# Antibody Fv variants against a Xylariales MIT domain-containing protein

The target was an MIT domain-containing protein from Xylariales, and the sequence used may represent one domain of it. The site was a helical surface that mixed acidic, basic and nonpolar side chains.

Target sequence: MLATALAKANTAVQLDNTHSYTFARKYYQESCVLLSQLVNRASNEADREKLRAIRQTYLHRIEQLGDLLEAES

Starting design: VH: QVQLQQSGPRLVRPSQTLSLTCAISGDSVSSSGDIWSWIRQSPSRGLEWLGRTYYNSRWRNEYAVSVKSRITVNPDTSRNQFTLQLNSVTPEDTALYYCARTGEDYANFAFDYWGQGTLVTVSS VL: QSALTQPASVSGSPGQSITISCTGTSSDVGGSLPVTWYQQHPDKAPKVLLYYYSLRPSGVSSRFSGSKSGNTASLTISGLQAEDQADYHCSSSASRRRYVFGGGTKLTVL

Predicted structure:
């Protein structure tokens, strides 16, 4: 599950870098869904905090991309 | 367990400022990843998001375009609450007002905790 | 006003399944914006039923399920019970400044 979440995030970053913002946001969203499941299943607080920090980075970018997409429309 | 408790006047005259308070227990208004919103509900408009406040490296605010010129949403960390001020109200601002949280556990897709609601009537 | 269209009302009998639609545009629902469903009983605040089209929070019955096709998100309630009689709202978040709710659907259980 973690490897899948990170692969989706890597795809999102590549799309983000090429200004494919609709698809970038989609892959960030999918990564965050998986990261939320991982946070819920984590067995110790150190792992939970690492996963939360990663998720928070992508959640913030998702909202920024929403703003960019509104400006482009 | 997170709880949101609303307070504020229920009757406001046209042209005055509507002011509401949302007190938070079981969470902090400054908690990283949590977003604090005001939403209202009326028969003619349904549910309508108004604006929010949250801490991300600094305090941030975003407001709905429809009310942006009249709204302020402020945190109060010392009392663990946040407020709504809506200036220059008209009868069309009559609605049931809710405060609500967006928590990062739903990846910011949902308002997971809501206040009890405050029916505000704007009437002369 | 609302960019998300829901039927004003639906009805069903106990034990039946019903579906409530939430239709947007190719720039929101069709553009993969996440959809959240809320249940609202009279005089109560809305409660999350589903987020990101079909994900169910802890404590929400498996009788509630969701799907998306094209510009339409759907909430399905199976095994209808009297307590399911409520208003149902869909929502979507387009940006930091634009959260959109559907007009709401009143479900009557007959």
């Amino acid at each position: 599950m973690l490897a899948t979440a990170l692969a989706k995030a890597n795809t999102a970053v590549q799309l983000d870098n090429t200004h494919s913002y609709t698809f970038a946001r989609k892959y960030y969203q999918e990564s965050c869904v998986l990261l939320s499941q991982l946070v819920n299943r984590a067995s110790n607080e150190a792992d939970r905090e690492k996963l939360r920090a990663i998720r928070q980075t992508y959640l913030h970018r998702i909202e920024q991309l929403g703003d960019l997409l509104e400006a482009e429309s | 367990q997170v709880q949101l408790q609303q307070s504020g006047p229920r009757l406001v005259r046209p042209s005055q400022t509507l002011s509401l308070t949302c007190a938070i227990s079981g969470d902090s208004v400054s908690s990283s990843g949590d977003i604090w919103s005001w939403i209202r509900q009326s028969p003619s408009r349904g549910l309508e998001w108004l604006g929010r406040t949250y801490y991300n490296s600094r305090w941030r605010n975003e407001y709905a375009v429809s009310v942006k010129s009249r709204i302020t949403v402020n945190p109060d960390t010392s009392r663990n609450q946040f407020t709504l001020q809506l200036n220059s109200v008209t009868p069309e601002d009559t609605a049931l007002y809710y405060c609500a949280r967006t928590g990062e556990d739903y990846a910011n897709f949902a308002f997971d905790y809501w206040g009890q609601g405050t029916l505000v009537t704007v009437s002369s | 006003q609302s960019a998300l269209t829901q039927p004003a009302s639906v009805s069903g009998s106990p034990g039946q399944s019903i579906t409530i639609s939430c239709t947007g545009t190719s720039s929101d629902v069709g553009g993969s914006l996440p959809v959240t469903w809320y249940q609202q009983h009279p005089d109560k605040a809305p409660k999350v039923l589903l987020y990101y089209y079909s994900l169910r929070p802890s404590g929400v019955s498996s009788r509630f399920s969701g799907s998306k096709s094209g510009n339409t998100a759907s909430l399905t309630i199976s095994g209808l019970q009297a307590e399911d009689q409520a208003d149902y709202h869909c929502s979507s978040s387009a940006s930091r400044r634009r959260y959109v709710f559907g007009g709401g659907t009143k479900l009557t259980v007959l």

All structures and binding outcomes described here were predicted by computation, and none was measured. Binder residues are marked heavy or light, and unmarked residues belong to the target. Numbering runs sequentially along each chain and follows no antibody scheme.

In the starting model, the heavy-chain loops met Q29, C32 and the stretch from R55 to E63. Light CDR-L1 and CDR-L2 lay over R25, K26, Q29 and V33, while CDR-L3 reached R25, E63, D67 and E70. Each step made one swap in the reference, meaning the best design up to that point.

Step 1. Bearing light S95R, the binder was predicted to bind far less strongly. Light S95, in CDR-L3, had formed a hydrogen bond with E70. Arginine might seem a natural partner for that glutamate, but the variant could not be placed reliably on the target. The long side chain may not have fitted where the small hydroxyl sat, and the swap was dropped.

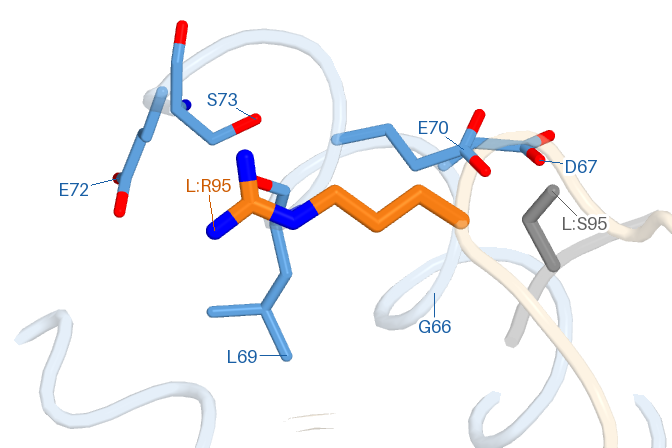
Light S95R overlaid on the reference pose near G66, D67 and E70, with the old side chain in gray, the new one in orange and target residues in blue. Dashes in these pictures mark polar contacts in a single prediction; the discussion ignores those that don't recur across predictions.

Step 2. Light S95P likely disfavored complex formation, and by a wide margin. Proline has no hydroxyl to offer E70, and its ring restricts the backbone, so it could have both removed the hydrogen bond and reshaped CDR-L3. No dependable model of the complex emerged to separate these explanations. The serine stayed.

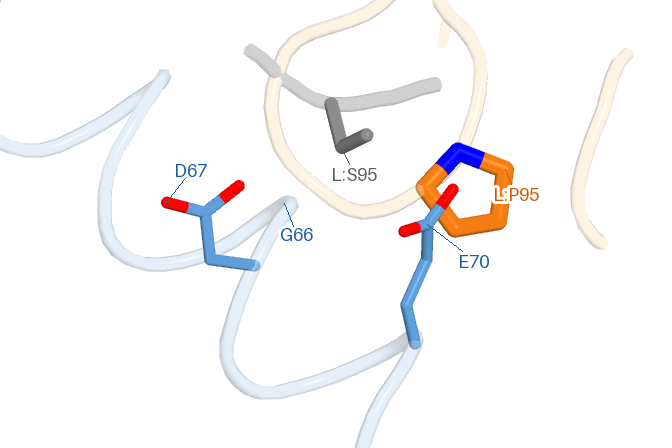
Light S95P overlaid on the reference pose, with target G66, D67 and E70.

Step 3. The computed verdict on light P34L was essentially unchanged binding. In CDR-L1, leucine rested against Q29 as proline had, but the binder shifted. Heavy E104 gained contact with target R52, heavy D105 formed a salt bridge to that arginine, and heavy A107 reached L59. In exchange, heavy E104 lost its salt bridge to R55, heavy F109 left Q29 and light S32 left K26. Gains and losses seemingly balanced, and the reference was retained.

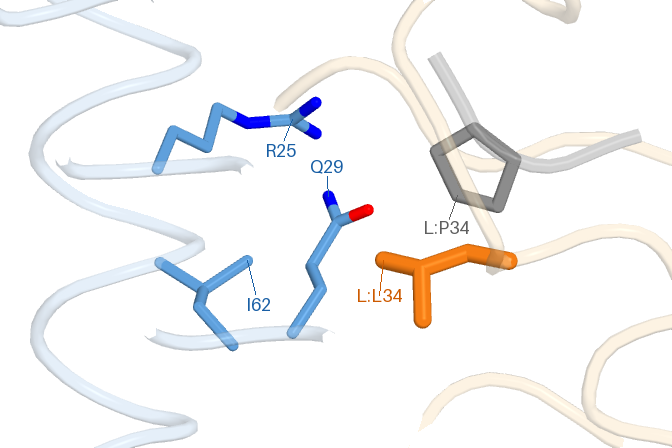
Light P34L beside target R25, Q29 and I62.

Step 4. With heavy R52E, the binder was expected to bind far less tightly. The CDR-H2 arginine had formed a salt bridge with E63, and the swap would have set one carboxylate opposite another. Loss of the pairing, perhaps with added repulsion, was a plausible cause, although the variant's position on the target remained uncertain. It was not kept.

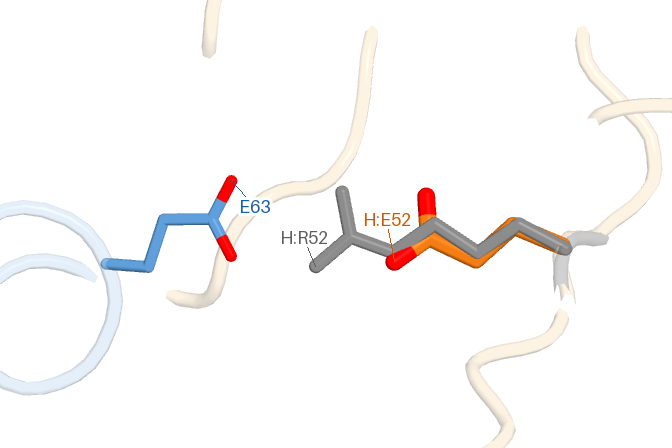
Heavy R52E overlaid on the reference pose, with target E63.

Step 5. Of the two, the reference and the heavy R52M variant, the better predicted binder was by far the reference. Methionine is long and flexible but uncharged, and it too gave no trustworthy complex. Since a neutral residue also fared badly, repulsion alone was unlikely to explain step 4. Both results suggested that the salt bridge to E63 mattered.

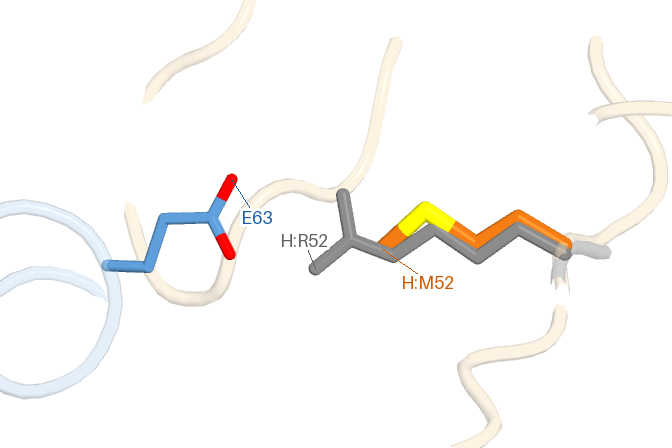
Heavy R52M overlaid on the reference pose, with target E63.

Step 6. When light S95K was introduced into the reference, predicted binding was greatly weakened. Lysine replaced the hydrogen bond donor facing E70 with a longer, charged one, and no reliable arrangement was found. Taken with arginine and proline, this suggested a need for a small polar residue that opposite charge could not satisfy. The serine was again retained.

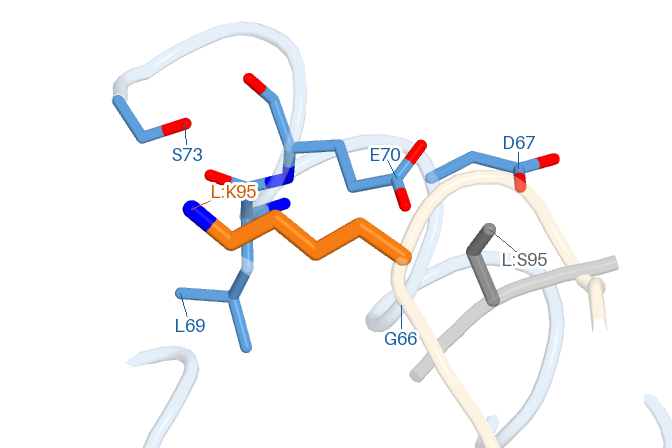
Light S95K overlaid on the reference pose near target G66, D67, L69 and E70.

Step 7. Bearing light R96K, the binder was modelled as binding far less strongly. This CDR-L3 arginine had lain against E63 and D67, holding D67 through a salt bridge and a backbone hydrogen bond. Lysine preserved the charge but lacked the reach and flat guanidinium group that suit a carboxylate. That difference may have been decisive, though the variant's contacts could not be established. The swap was set aside.

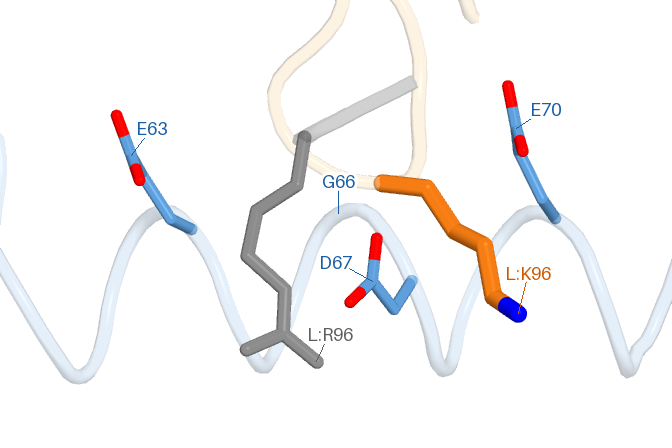
Light R96K overlaid on the reference pose near target E63, G66, D67 and E70.

Step 8. Light L55S likely left complex formation about as it was. The CDR-L2 leucine had made nonpolar contact with V33, whereas the smaller serine only grazed V33 and Q37. That contact therefore appeared to contribute little, perhaps because light Y52 also covered V33. With no gain from the swap, the reference kept its leucine.

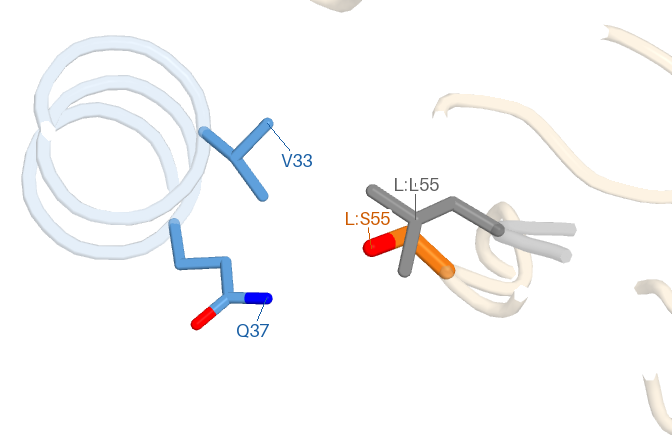
Light L55S beside target V33 and Q37.

Step 9. The predicted verdict on light Y52T was sharply reduced binding. The tyrosine, also in CDR-L2, had spanned Q29 and V33. Threonine retains a hydroxyl but was probably too short to replace the broad aromatic surface, and the variant had no well-defined placement. The tyrosine was kept, and it seemed to matter much more than nearby light L55.

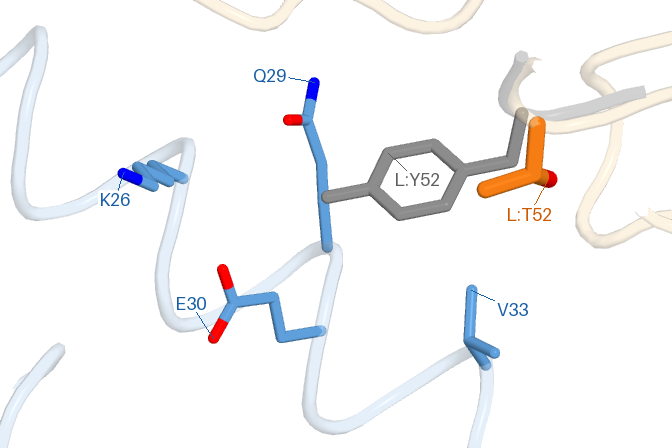
Light Y52T overlaid on the reference pose near target K26, Q29, E30 and V33.

Step 10. With light G31R, the binder was expected to bind more tightly. Glycine at this CDR-L1 position had hardly reached T22, while arginine lay against it. The benefit plausibly came from adding contact surface where there had been no side chain, since no salt bridge appeared for the new residue. This variant became the reference.

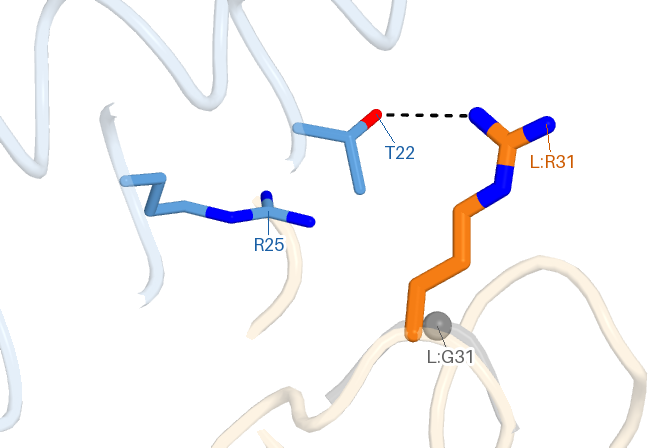
Light G31R beside target T22 and R25.

Step 11. Between the new reference and its heavy F109Y variant, the better predicted binder was the reference. There, the CDR-H3 phenylalanine touched both Q29 and V33, but tyrosine kept only Q29. Heavy A107 also lost contact with C32, light Y52 came off Q29, and light S32 lost a backbone hydrogen bond to Q29. The added hydroxyl apparently unsettled a closely fitted patch shared by both chains.

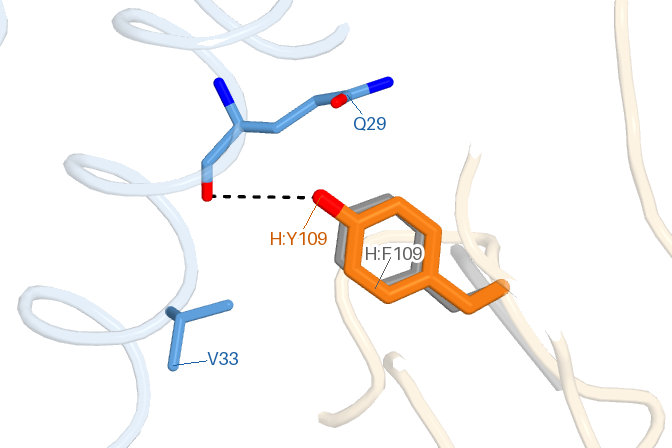
Heavy F109Y beside target Q29 and V33.

Step 12. When light A94P was introduced into the reference, computed binding improved. The CDR-L3 alanine had only brushed R25 and G66, and proline did little more, also skimming E70. Elsewhere, light S95 settled against E70 and heavy S32 gained a hydrogen bond to Q56. Light S32 lost its backbone hydrogen bond to Q29, light L33 left R25 and light Y52 left E30. Proline may have steadied the loop in a useful shape, though these mixed changes did not establish a cause. The swap was carried forward alongside light G31R.

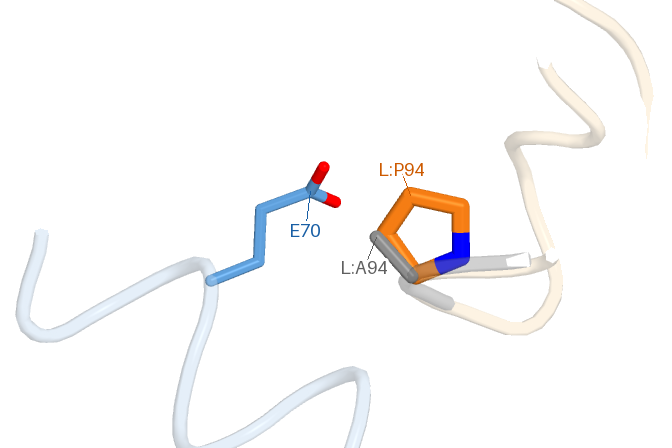
Light A94P beside target E70.

Step 13. Bearing light R96K, this time on the updated reference, the binder was again predicted to bind far less strongly. Lysine still lay against E63 and D67 and kept the backbone hydrogen bond, but the salt bridge to D67 was gone. Renewed contact between light Y52 and E30 did not compensate. This supported the inference that D67 needed the geometry of arginine as well as its charge, and the arginine stayed.

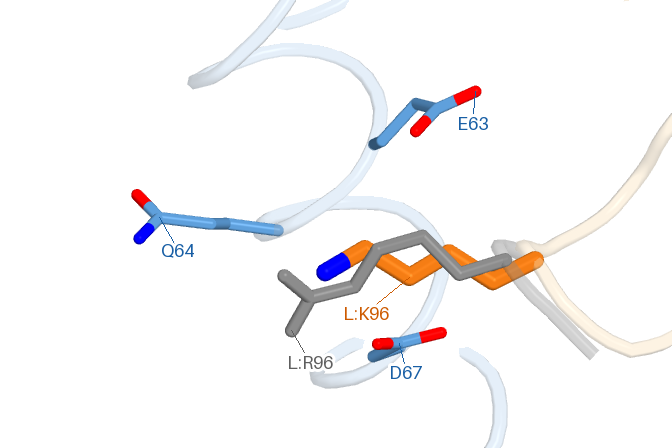
Light R96K beside target E63, Q64 and D67.

Step 14. Heavy N108R likely disfavored complex formation. Arginine at this CDR-H3 position preserved the asparagine's contact with L59 and added a salt bridge to E63, while heavy E104 reached L59 and heavy F109 reached V33. These gains did not explain the poorer result. A cost of confining a large charged group near heavy R52 and light R96, which already engaged E63, was one possibility. The swap was dropped.

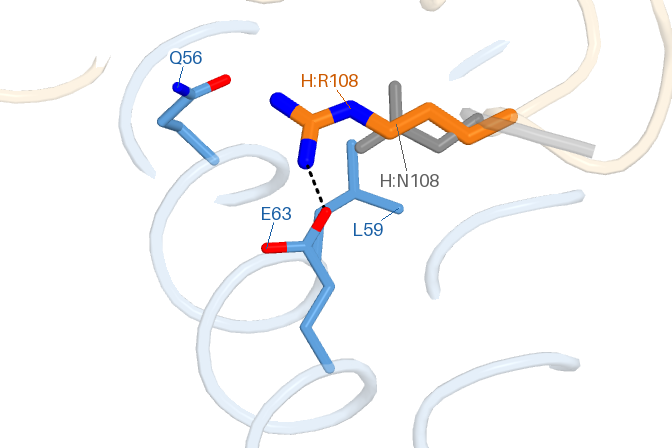
Heavy N108R beside target Q56, L59 and E63.

Step 15. The modelled verdict on light P94Y was roughly unchanged binding. Like proline, tyrosine made only glancing contact with R25, G66 and E70. Light S32 recovered its backbone hydrogen bond to Q29, while heavy S32 lost its bond to Q56. That such different residues fared alike argued against rigidity unique to proline as the whole explanation for step 12. Proline remained in the reference.

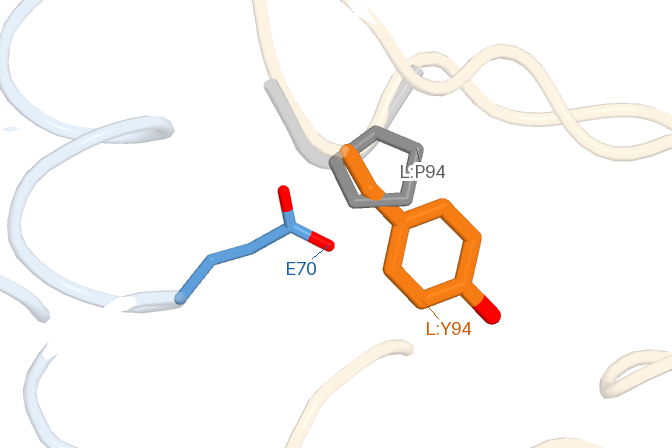
Light P94Y beside target E70.

Step 16. With heavy D105Y, the binder was expected to bind less tightly. The CDR-H3 aspartate had formed a salt bridge with R55, whereas tyrosine leaned on N40. Heavy E104 gained contact with target R52, but heavy S32 lost its hydrogen bond to Q56. The new packing apparently did not repay the lost polar interactions, and the aspartate was retained.

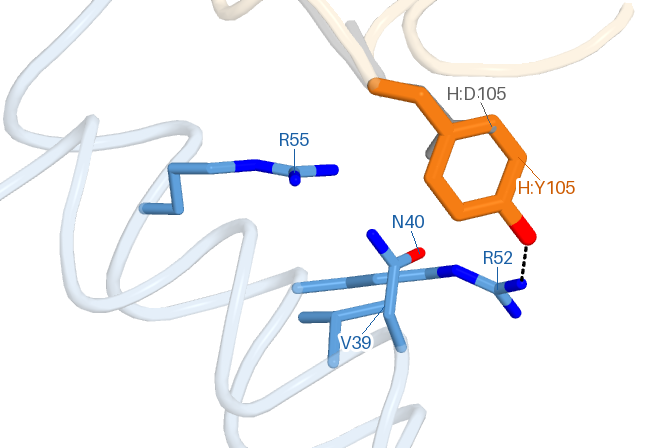
Heavy D105Y among target V39, N40, R52 and R55.

The best design overall was light G31R + light A94P, the reference from step 12. It was predicted to bind far better than the starting design, and its interface was modelled with confidence.

Final design: VH: QVQLQQSGPRLVRPSQTLSLTCAISGDSVSSSGDIWSWIRQSPSRGLEWLGRTYYNSRWRNEYAVSVKSRITVNPDTSRNQFTLQLNSVTPEDTALYYCARTGEDYANFAFDYWGQGTLVTVSS VL: QSALTQPASVSGSPGQSITISCTGTSSDVGRSLPVTWYQQHPDKAPKVLLYYYSLRPSGVSSRFSGSKSGNTASLTISGLQAEDQADYHCSSSPSRRRYVFGGGTKLTVL

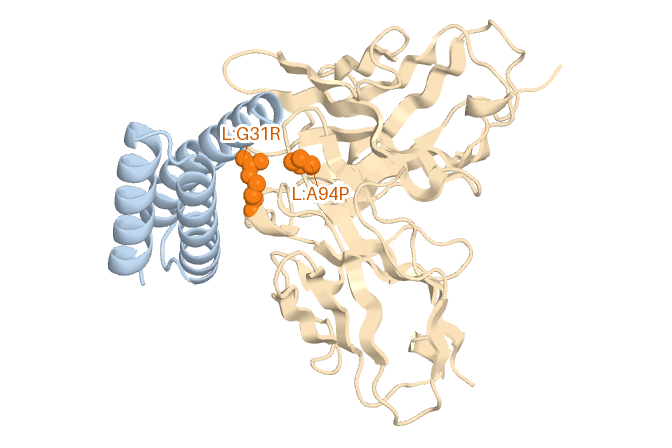
The whole final complex, with the target in pale blue, the binder in pale orange and the side chains of light R31 and light P94 as orange spheres.

Taken together, the predictions favored a binder that met the acidic stretch of E63, D67 and E70 with particular side chains. These were arginine at heavy 52 for E63, arginine at light 96 for D67, and a small serine at light 95 for E70. Light R98 also paired with E70 but was never varied. The basic R55 was matched by acidic heavy D105 and the untested heavy E104.

Around Q29 and V33, the predictions favored aromatic packing from tyrosine at light 52 and phenylalanine at heavy 109. They also favored arginine over glycine at light 31, where it both touched and hydrogen-bonded T22 in the final model. Light 94 was served about equally by proline and tyrosine, while light 34 tolerated leucine and light 55 tolerated serine.

The swaps to avoid, by these predictions, were those that removed the charge at heavy 52 or heavy 105, put a long basic residue or proline at light 95, took the ring from light 52, or added a hydroxyl at heavy 109. Complementary charge alone was a poor guide, since lysine did not substitute for light R96, and arginine at heavy 108 lowered predicted binding despite forming a new salt bridge.